Q: The target is a bacterial protein containing a calcium/calmodulin-dependent protein kinase II association domain. Its sequence, possibly just one domain, is: MGVNKGEISKTILELEKSFNERWSVGDNRGYLDNYAEEISYFDPIEKDLVLGRDATVAHIEAIYSNPHIVRNEYLNPVVHVSDGGDFAVLAYNLSTYVLDDNGDERQLRAWNATEAYRLIDGEWRIVHSNWAFAQTATGAIAS

The starting design is a 75-residue minibinder: SRERRRRLFQRLKRRVLDRAEAAGVPAEAREKAERNFAYIFLEPLAEILNAEDDRLFEEFAEDAVRELLRLIARQ

Predicted complex (target, then binder):
């Protein structure tokens, strides 16, 4: 059977969504167990590129607690799949929401995310992850 | 260093939560603030931690405590 880029794109997006759903209920192991050994990682808290799964896990566990997120909003998802079907880049905007004391949703954070996936020993692993500040949709109003 | 930035983060979080307790903020609200701490203060944390200047971190910690107390008290 040949490479089906459409099915791989769906698989990659569904995998990323599963990691975010687990994160939303306090389980960070979706992401952390699916990083490749050679992952490279950025987020805004750490100015230096983080290299390797152990260092990336240590950074995430030291800085980010397990929030209770009630809604993940996925915007503009794009998956670029290699011709060989063993590498893909997912990019998207993520908005996360929590409940306030009145039971109303409030945005917790908006992100830009770029995730590079490689098929390693039959499993899709993240080999590069970049989480950046997202501008609000009304950034001109906020200024 | 990365290790130093992590220690400064933990000191900042502890200081904010201690001041919230001293101000009488209920435990449930303090637990929410702790779980969401990095997400709420992402931008100033990125600036403060990456500068690695202990004096700047303490000054910003006092401002962050004031802002958190203001936000919590409005609920």
């Amino acid at each position: 059977m040949g490479v089906n880029k459409g099915e791989i794109s769906k698989t990659i997006l569904e995998l990323e969504k599963s990691f975010n759903e687990r994160w939303s209920v306090g389980d960070n192991r979706g992401y952390l167990d699916n990083y490749a050994e050679e992952i490279s990682y950025f987020d805004p808290i750490e100015k230096d590129l983080v290299l390797g799964r152990d260092a990336t896990v240590a950074h995430i566990e030291a800085i980010y607690s397990n929030p209770h997120i009630v809604r993940n909003e996925y915007l503009n998802p794009v998956v670029h799949v290699s011709d060989g079907g063993d590498f893909a880049v997912l990019a998207y905007n993520l908005s996360t929401y929590v409940l306030d004391d009145n039971g109303d949703e409030r945005q917790l954070r908006a992100w830009n995310a770029t995730e590079a996936y490689r098929l390693i020993d039959g499993e899709w692993r993240i080999v590069h992850s970049n989480w950046a500040f997202a501008q609000t949709a009304t950034g001109a109003i906020a200024s | 260093s990365r290790e130093r930035r992590r220690r400064l983060f933990q000191r900042l979080k502890r200081r904010v939560l201690d001041r919230a307790e001293a101000a009488g903020v209920p435990a449930e609200a303090r637990e929410k603030a702790e779980r969401n701490f990095a997400y709420i203060f992402l931008e100033p944390l990125a600036e403060i931690l990456n500068a690695e200047d202990d004096r700047l971190f303490e000054e910003f910690a006092e401002d962050a405590v004031r802002e958190l107390l203001r936000l919590i008290a409005r609920q």

How does it sit on the target?

A: All the structures and binding effects here are computed, not measured. Binder helix 2 supplies much of the interface. Its A38, Y39 and L42 settle onto a largely hydrophobic surface that includes target I45, I63, Y64, L108, W111 and F133. Binder E43 forms a salt bridge with target R109, and binder N50 hydrogen-bonds to a target loop. From helix 1, R2 and R5 pair with target E46, while R6, F9 and Q10 meet the target helix that carries A62 and I63.

Q: Should I expect the binder mutation N50Y to leave binding intact, or change it?

A: Change it, for the worse, by prediction. At this helix 2 site, asparagine hydrogen-bonds to the backbone of target P44, I45 and K47. Tyrosine keeps the K47 bond but trades the others for target E46 and D48, and binder A46 loses touch with target P44. The ring may be too large to sit snugly against this loop.

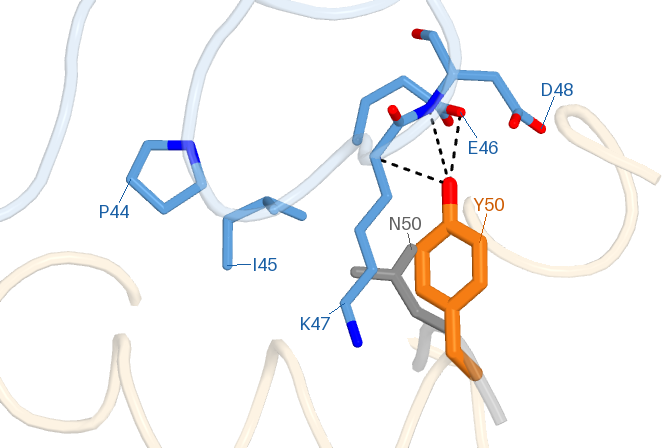
N50Y is shown with the old side chain in gray, the new one in orange, and target P44, I45, E46, K47 and D48 in blue. These views use one predicted model apiece and draw its polar contacts as dashes; the text goes by what most predictions agree on, which may be fewer bonds.

Q: Would the L68F mutant bind less well than the starting design?

A: Yes, it is predicted to bind less well. Neither side chain at this helix 3 position makes lasting contact with the target, yet binder L42 loses target F133, and binder A46 and N50 lose target P44. Perhaps the larger ring shifts helix 2 from within the binder.

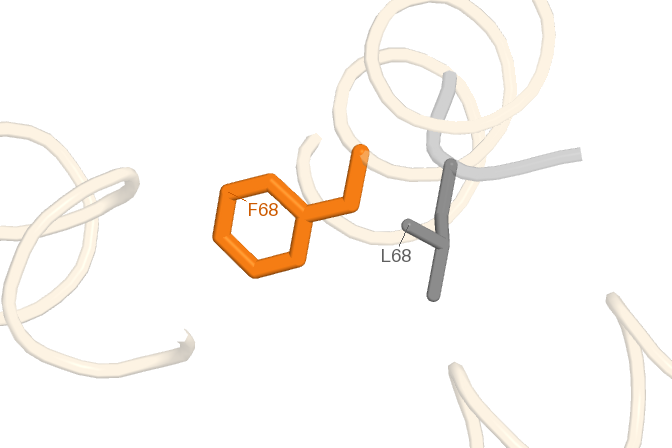
L68F is shown, with no target residue near enough to draw.

Q: Does R6H bring about stronger binding?

A: Yes, stronger binding is predicted. On helix 1, arginine rests against target A58 and A62. Histidine lies against target H59, A62 and I63 and hydrogen-bonds to H59, although binder R2 gives up its bond to the backbone of target L49. A compact polar ring seems to fit this target helix better than a long, charged chain. R6H is carried forward.

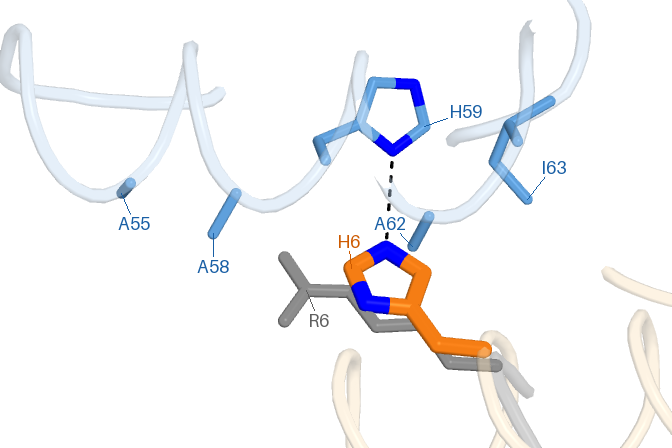
R6H is shown with target A55, A58, H59, A62 and I63.

Q: Would adding R2D disrupt binding?

A: Yes, predicted binding suffers. Arginine, at the start of helix 1, forms a salt bridge with target E46 and touches target V50. Aspartate does neither and puts a negative charge beside E46, which probably repels it. Binder L49 gains contact with target I45, but binder R5 loses its salt bridge to target D48, and binder H6 its hydrogen bond to target H59.

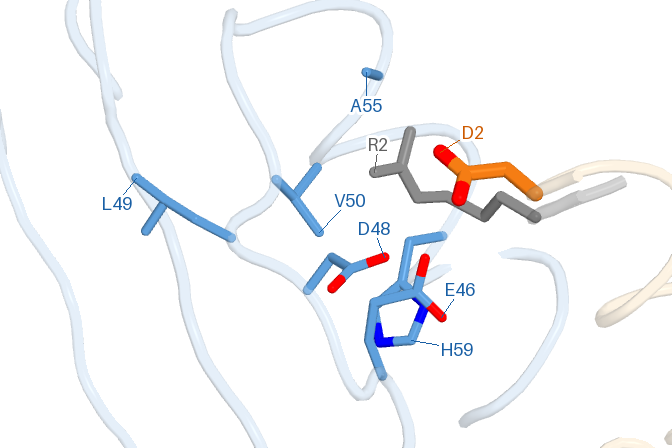
R2D is shown with target E46, D48, L49, V50, A55 and H59.

Q: Relative to the best design so far, would F41Y be expected to raise or lower binding?

A: Lower it, most likely. Neither ring at this helix 2 position engages the target steadily. Its neighbor L42, however, loses target P44, R109 and W111, while binder I40 reaches target L108 and binder R2 regains its backbone bond. The added hydroxyl may change how helix 2 seats itself.

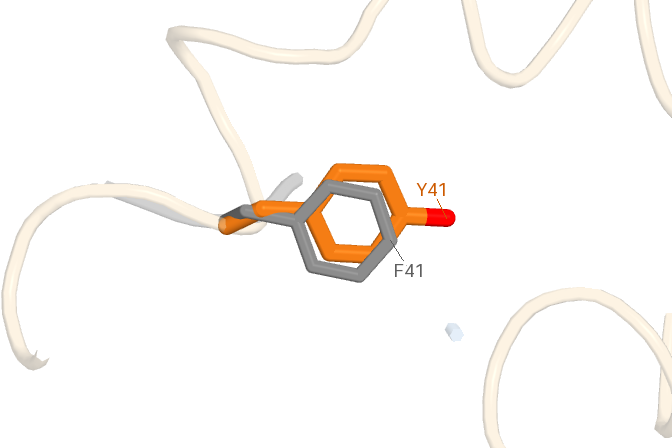
F41Y is shown, with no target residue close enough to appear.

Q: Should I expect N50K to leave binding intact, or change it?

A: Expect a change for the worse. Lysine lies along target I45 and K47 but lacks asparagine's hydrogen bonds to the backbone of target P44 and K47. Binder L42 also loses target P44, and binder R5 its salt bridge with target D48. Together with the tyrosine result, this suggests that a short amide suits the loop's exposed backbone better than a larger side chain.

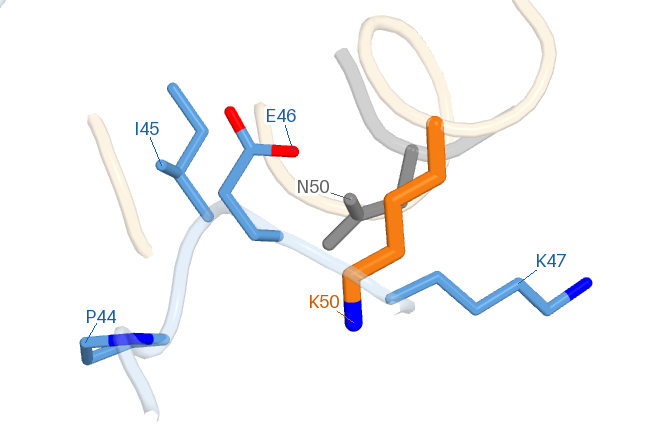
N50K is shown with target P44, I45, E46 and K47.

Q: Would the A38Y mutant bind less well than the best design so far?

A: Yes, far less well, as computed. Alanine on helix 2 tucks against target I63 and Y64. With tyrosine, the binder cannot be placed reliably, so its new contacts are unknown. A reasonable inference is that a space that fits a methyl group cannot take an aromatic ring.

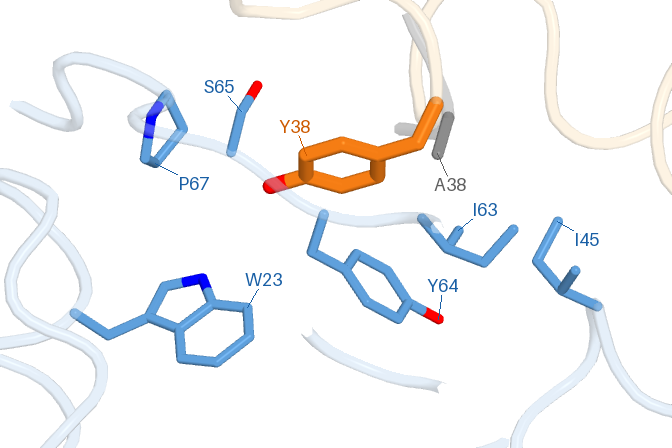
A38Y is shown with target W23, I45, I63, Y64, S65 and P67.

Q: Does F9V bring about stronger binding?

A: No, predicted binding weakens greatly. Both side chains touch target I63 from helix 1, so the local contact does not explain the drop. The losses come on helix 2, where A46 leaves target P44 and N50 no longer bonds to the backbone of target P44 and K47. Phenylalanine's bulk may help hold the binder at a suitable angle.

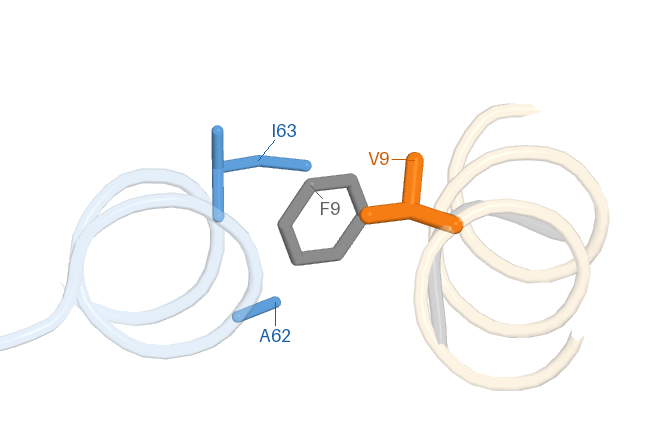
F9V is shown with target A62 and I63.

Q: Would E43G disrupt binding?

A: Yes, modelled binding is severely disrupted. Glutamate pairs with target R109 and leans on target F133, whereas glycine has no side chain to do either. Binder A46 and N50 also lose the same loop interactions as in F9V. Beyond removing a charge pair, glycine probably makes helix 2 less stable.

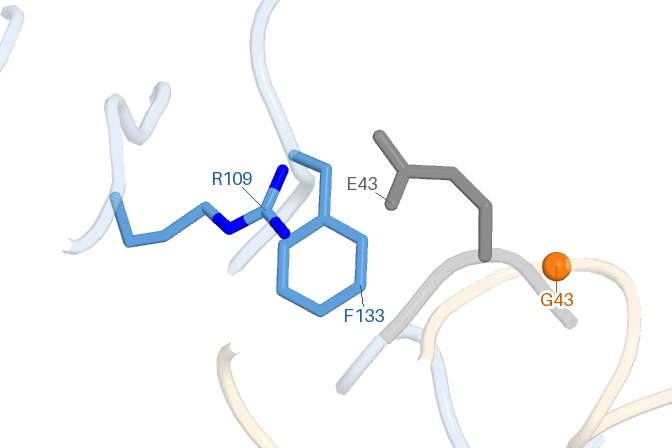
E43G is shown with target R109 and F133.

Q: Would Y39L be expected to raise or lower binding, relative to the best design so far?

A: Raise it, most likely. Tyrosine on helix 2 hydrogen-bonds to target W23 and sits among target Y64, P67, L108 and W111. Leucine gives up P67 and makes nonpolar contact with W23 instead, keeping the rest, along with a backbone hydrogen bond to target R109. Nearby, binder R35 reaches target N66, and binder N36 touches target H68 and bonds to its backbone, though binder K32 loses its salt bridge to target D101. The smaller hydrophobic side chain may let the helix settle closer. Y39L is kept alongside R6H.

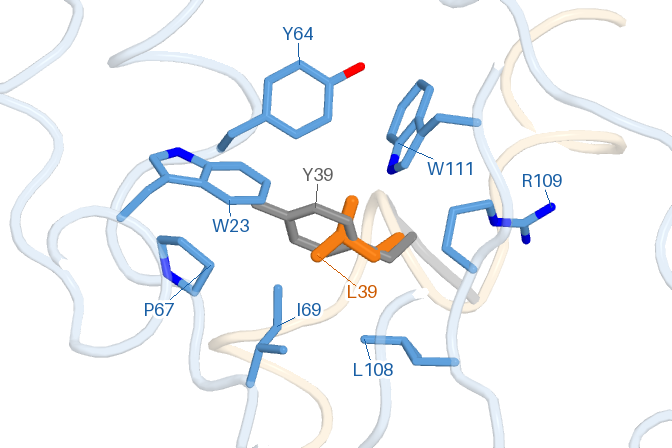
Y39L is shown with target W23, Y64, P67, I69, L108, R109 and W111.

Q: Should I expect L71R to leave binding intact, or change it?

A: The prediction is a change for the worse. Leucine on helix 3 only grazes target D101, R106 and I141. Arginine presses against R106, and bringing those positive charges together is the likely cost. Binder K32 recovers its salt bridge, but binder R35 and N36 no longer nestle against target N66 and H68, respectively.

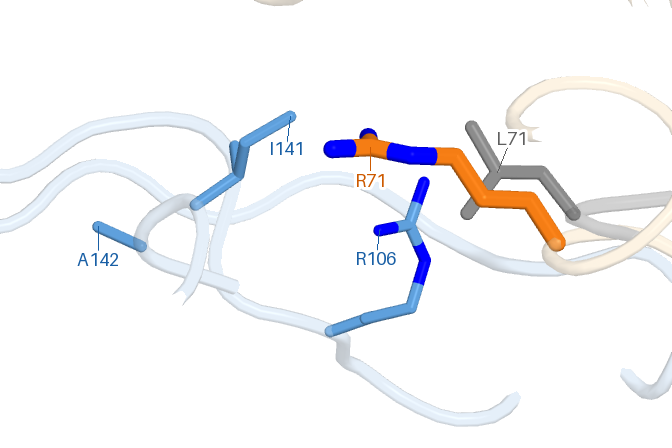
L71R is shown with target R106, I141 and A142.

Q: Would the R2V mutant bind less well than the best design so far?

A: Yes, it is predicted to bind much less well. Valine cannot replace arginine's salt bridge to target E46, and no trustworthy arrangement of the complex emerges. Since aspartate also does worse, the positive charge probably matters here, though the contacts do not say why valine brings the larger drop.

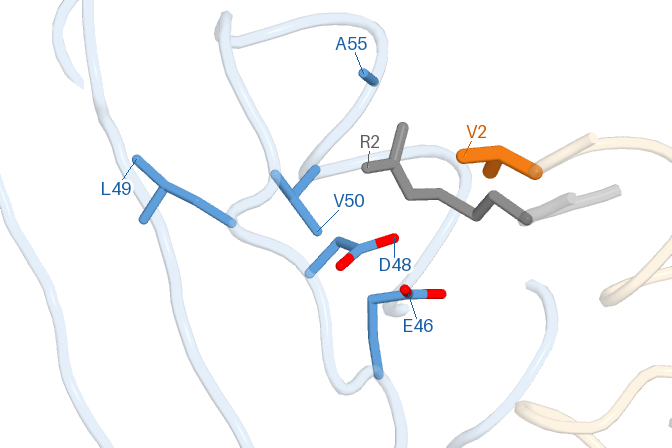
R2V is shown with target E46, D48, L49, V50 and A55.

Q: Does D63E bring about stronger binding?

A: No, predicted binding stays about the same. The mutation lengthens a helix 3 side chain while preserving its charge, and neither version has a stable contact with the target. The binder keeps D63.

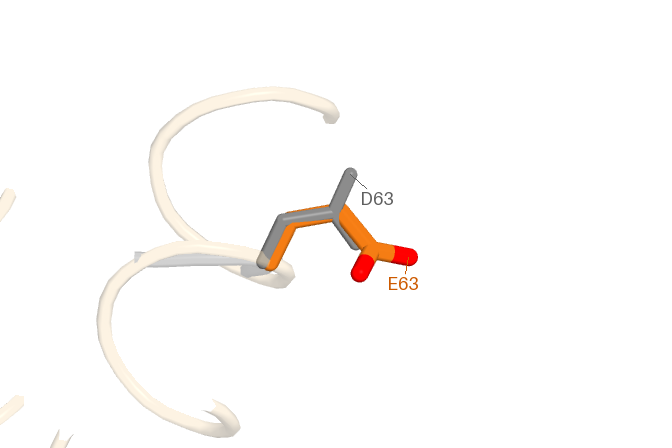
D63E is shown, with no target residue within drawing range.

Q: Would R35N disrupt binding?

A: No, it enhances predicted binding. Arginine on helix 2 lies against target N66 and H68, while asparagine makes a hydrogen bond to N66. A short side chain with a well-placed polar partner may be worth more than contact from a long, flexible one. R35N joins R6H and Y39L.

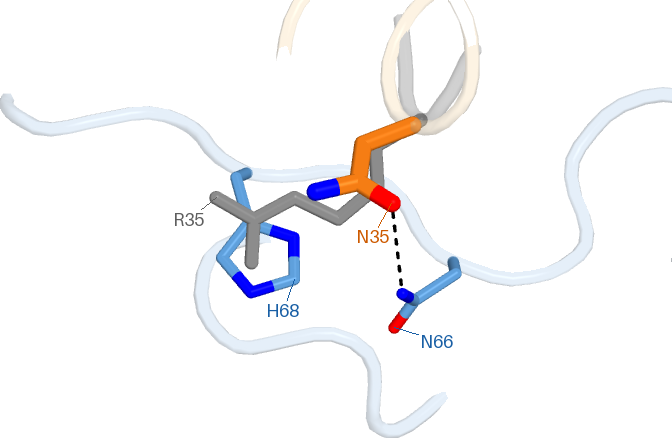
R35N is shown with target N66 and H68.

Q: On this updated design, would F41Y be expected to raise or lower binding?

A: Lower it again, most likely. Position 41 still has no persistent target contact with either ring. This time binder A46 loses target I45, while binder H6 regains its hydrogen bond to target H59. The contacts give no clear cause, but both results suggest that the binder itself accommodates the hydroxyl poorly.

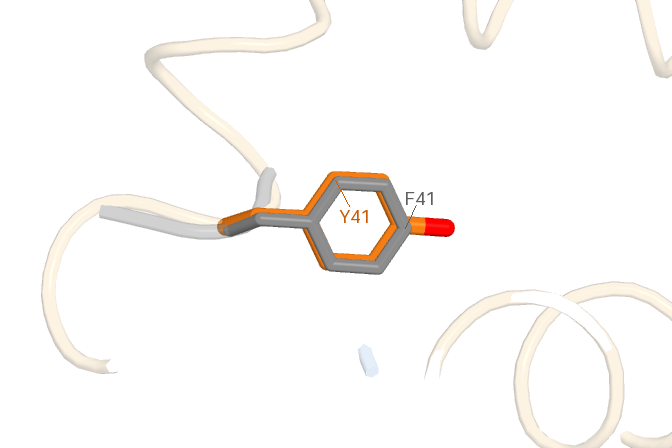
F41Y is shown, with no target residue near enough to include.

Q: Should I expect I40P to leave binding intact, or change it?

A: Expect a large change for the worse. Isoleucine only brushes target L108, R109 and I141. Proline rests on L108, and binder N35 gains close contact with target N66, but binder A38 loses target I63, and binder L39 loses target W23 and W111. Proline lacks the backbone NH used in helical hydrogen bonding, so it probably distorts helix 2 beside these central contacts.

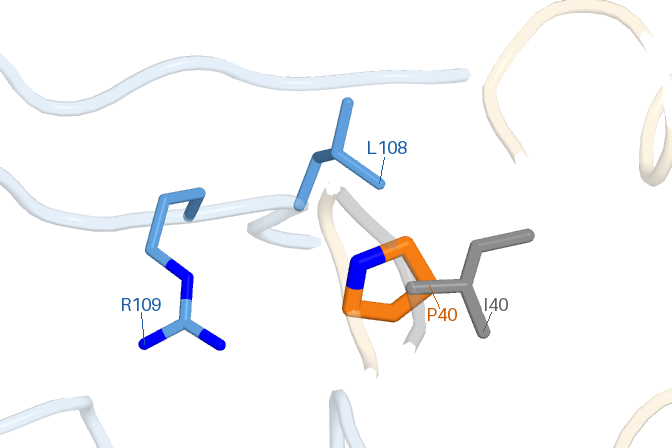
I40P is shown with target L108 and R109.

Q: Would the N35V mutant bind less well than the best design so far?

A: Yes, far less well, by prediction. Valine touches target H68 but cannot make asparagine's hydrogen bond to target N66. Its branched, nonpolar side chain may suit both this polar loop and the binder's own helix poorly.

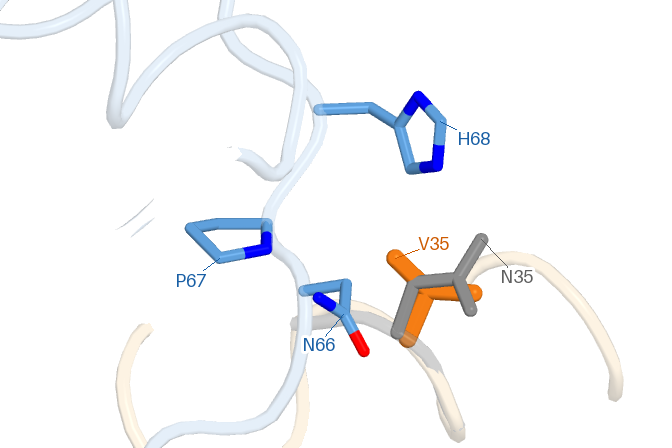
N35V is shown with target N66, P67 and H68.

Q: Which design comes out best overall?

A: The one carrying R6H+R35N+Y39L, which is predicted to bind far better than the starting design and has a confidently modelled interface. Its sequence is: SRERRHRLFQRLKRRVLDRAEAAGVPAEAREKAENNFALIFLEPLAEILNAEDDRLFEEFAEDAVRELLRLIARQ

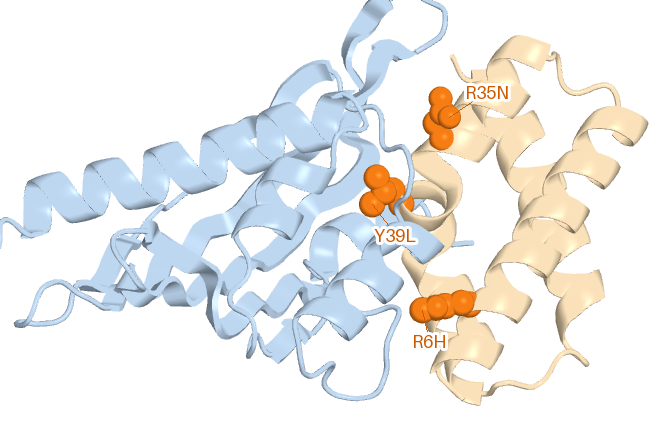
The whole final complex is shown with the target in pale blue, the binder in pale orange, and the side chains changed by R6H+R35N+Y39L as orange spheres.

Q: What does this target want from a binder?

A: The predictions favor an intact helix 2 with a closely fitted hydrophobic center. That means a small A38 against target I63 and Y64, leucine at 39 among target W23, Y64, L108 and W111, and L42 against target I45, W111 and F133. Around that center they favor binder E43 paired with target R109, and short amides at binder positions 35, 36 and 50, bonding to target N66 and the backbone of target H68 and K47.

On helix 1, they favor arginine at 2 for target E46, histidine at 6 beside target H59, and a bulky phenylalanine at 9 on target I63. Some contact residues, including binder N36 and L42, are never mutated here, so their value is inferred from structure alone.

They disfavor large side chains at binder positions 38 and 50, valine at 35, and like charges beside target E46 or R106. Glycine at 43 and proline at 40 are especially costly in the models. Even positions off the interface deserve care, since F41Y and L68F both lower predicted binding without steadily touching the target.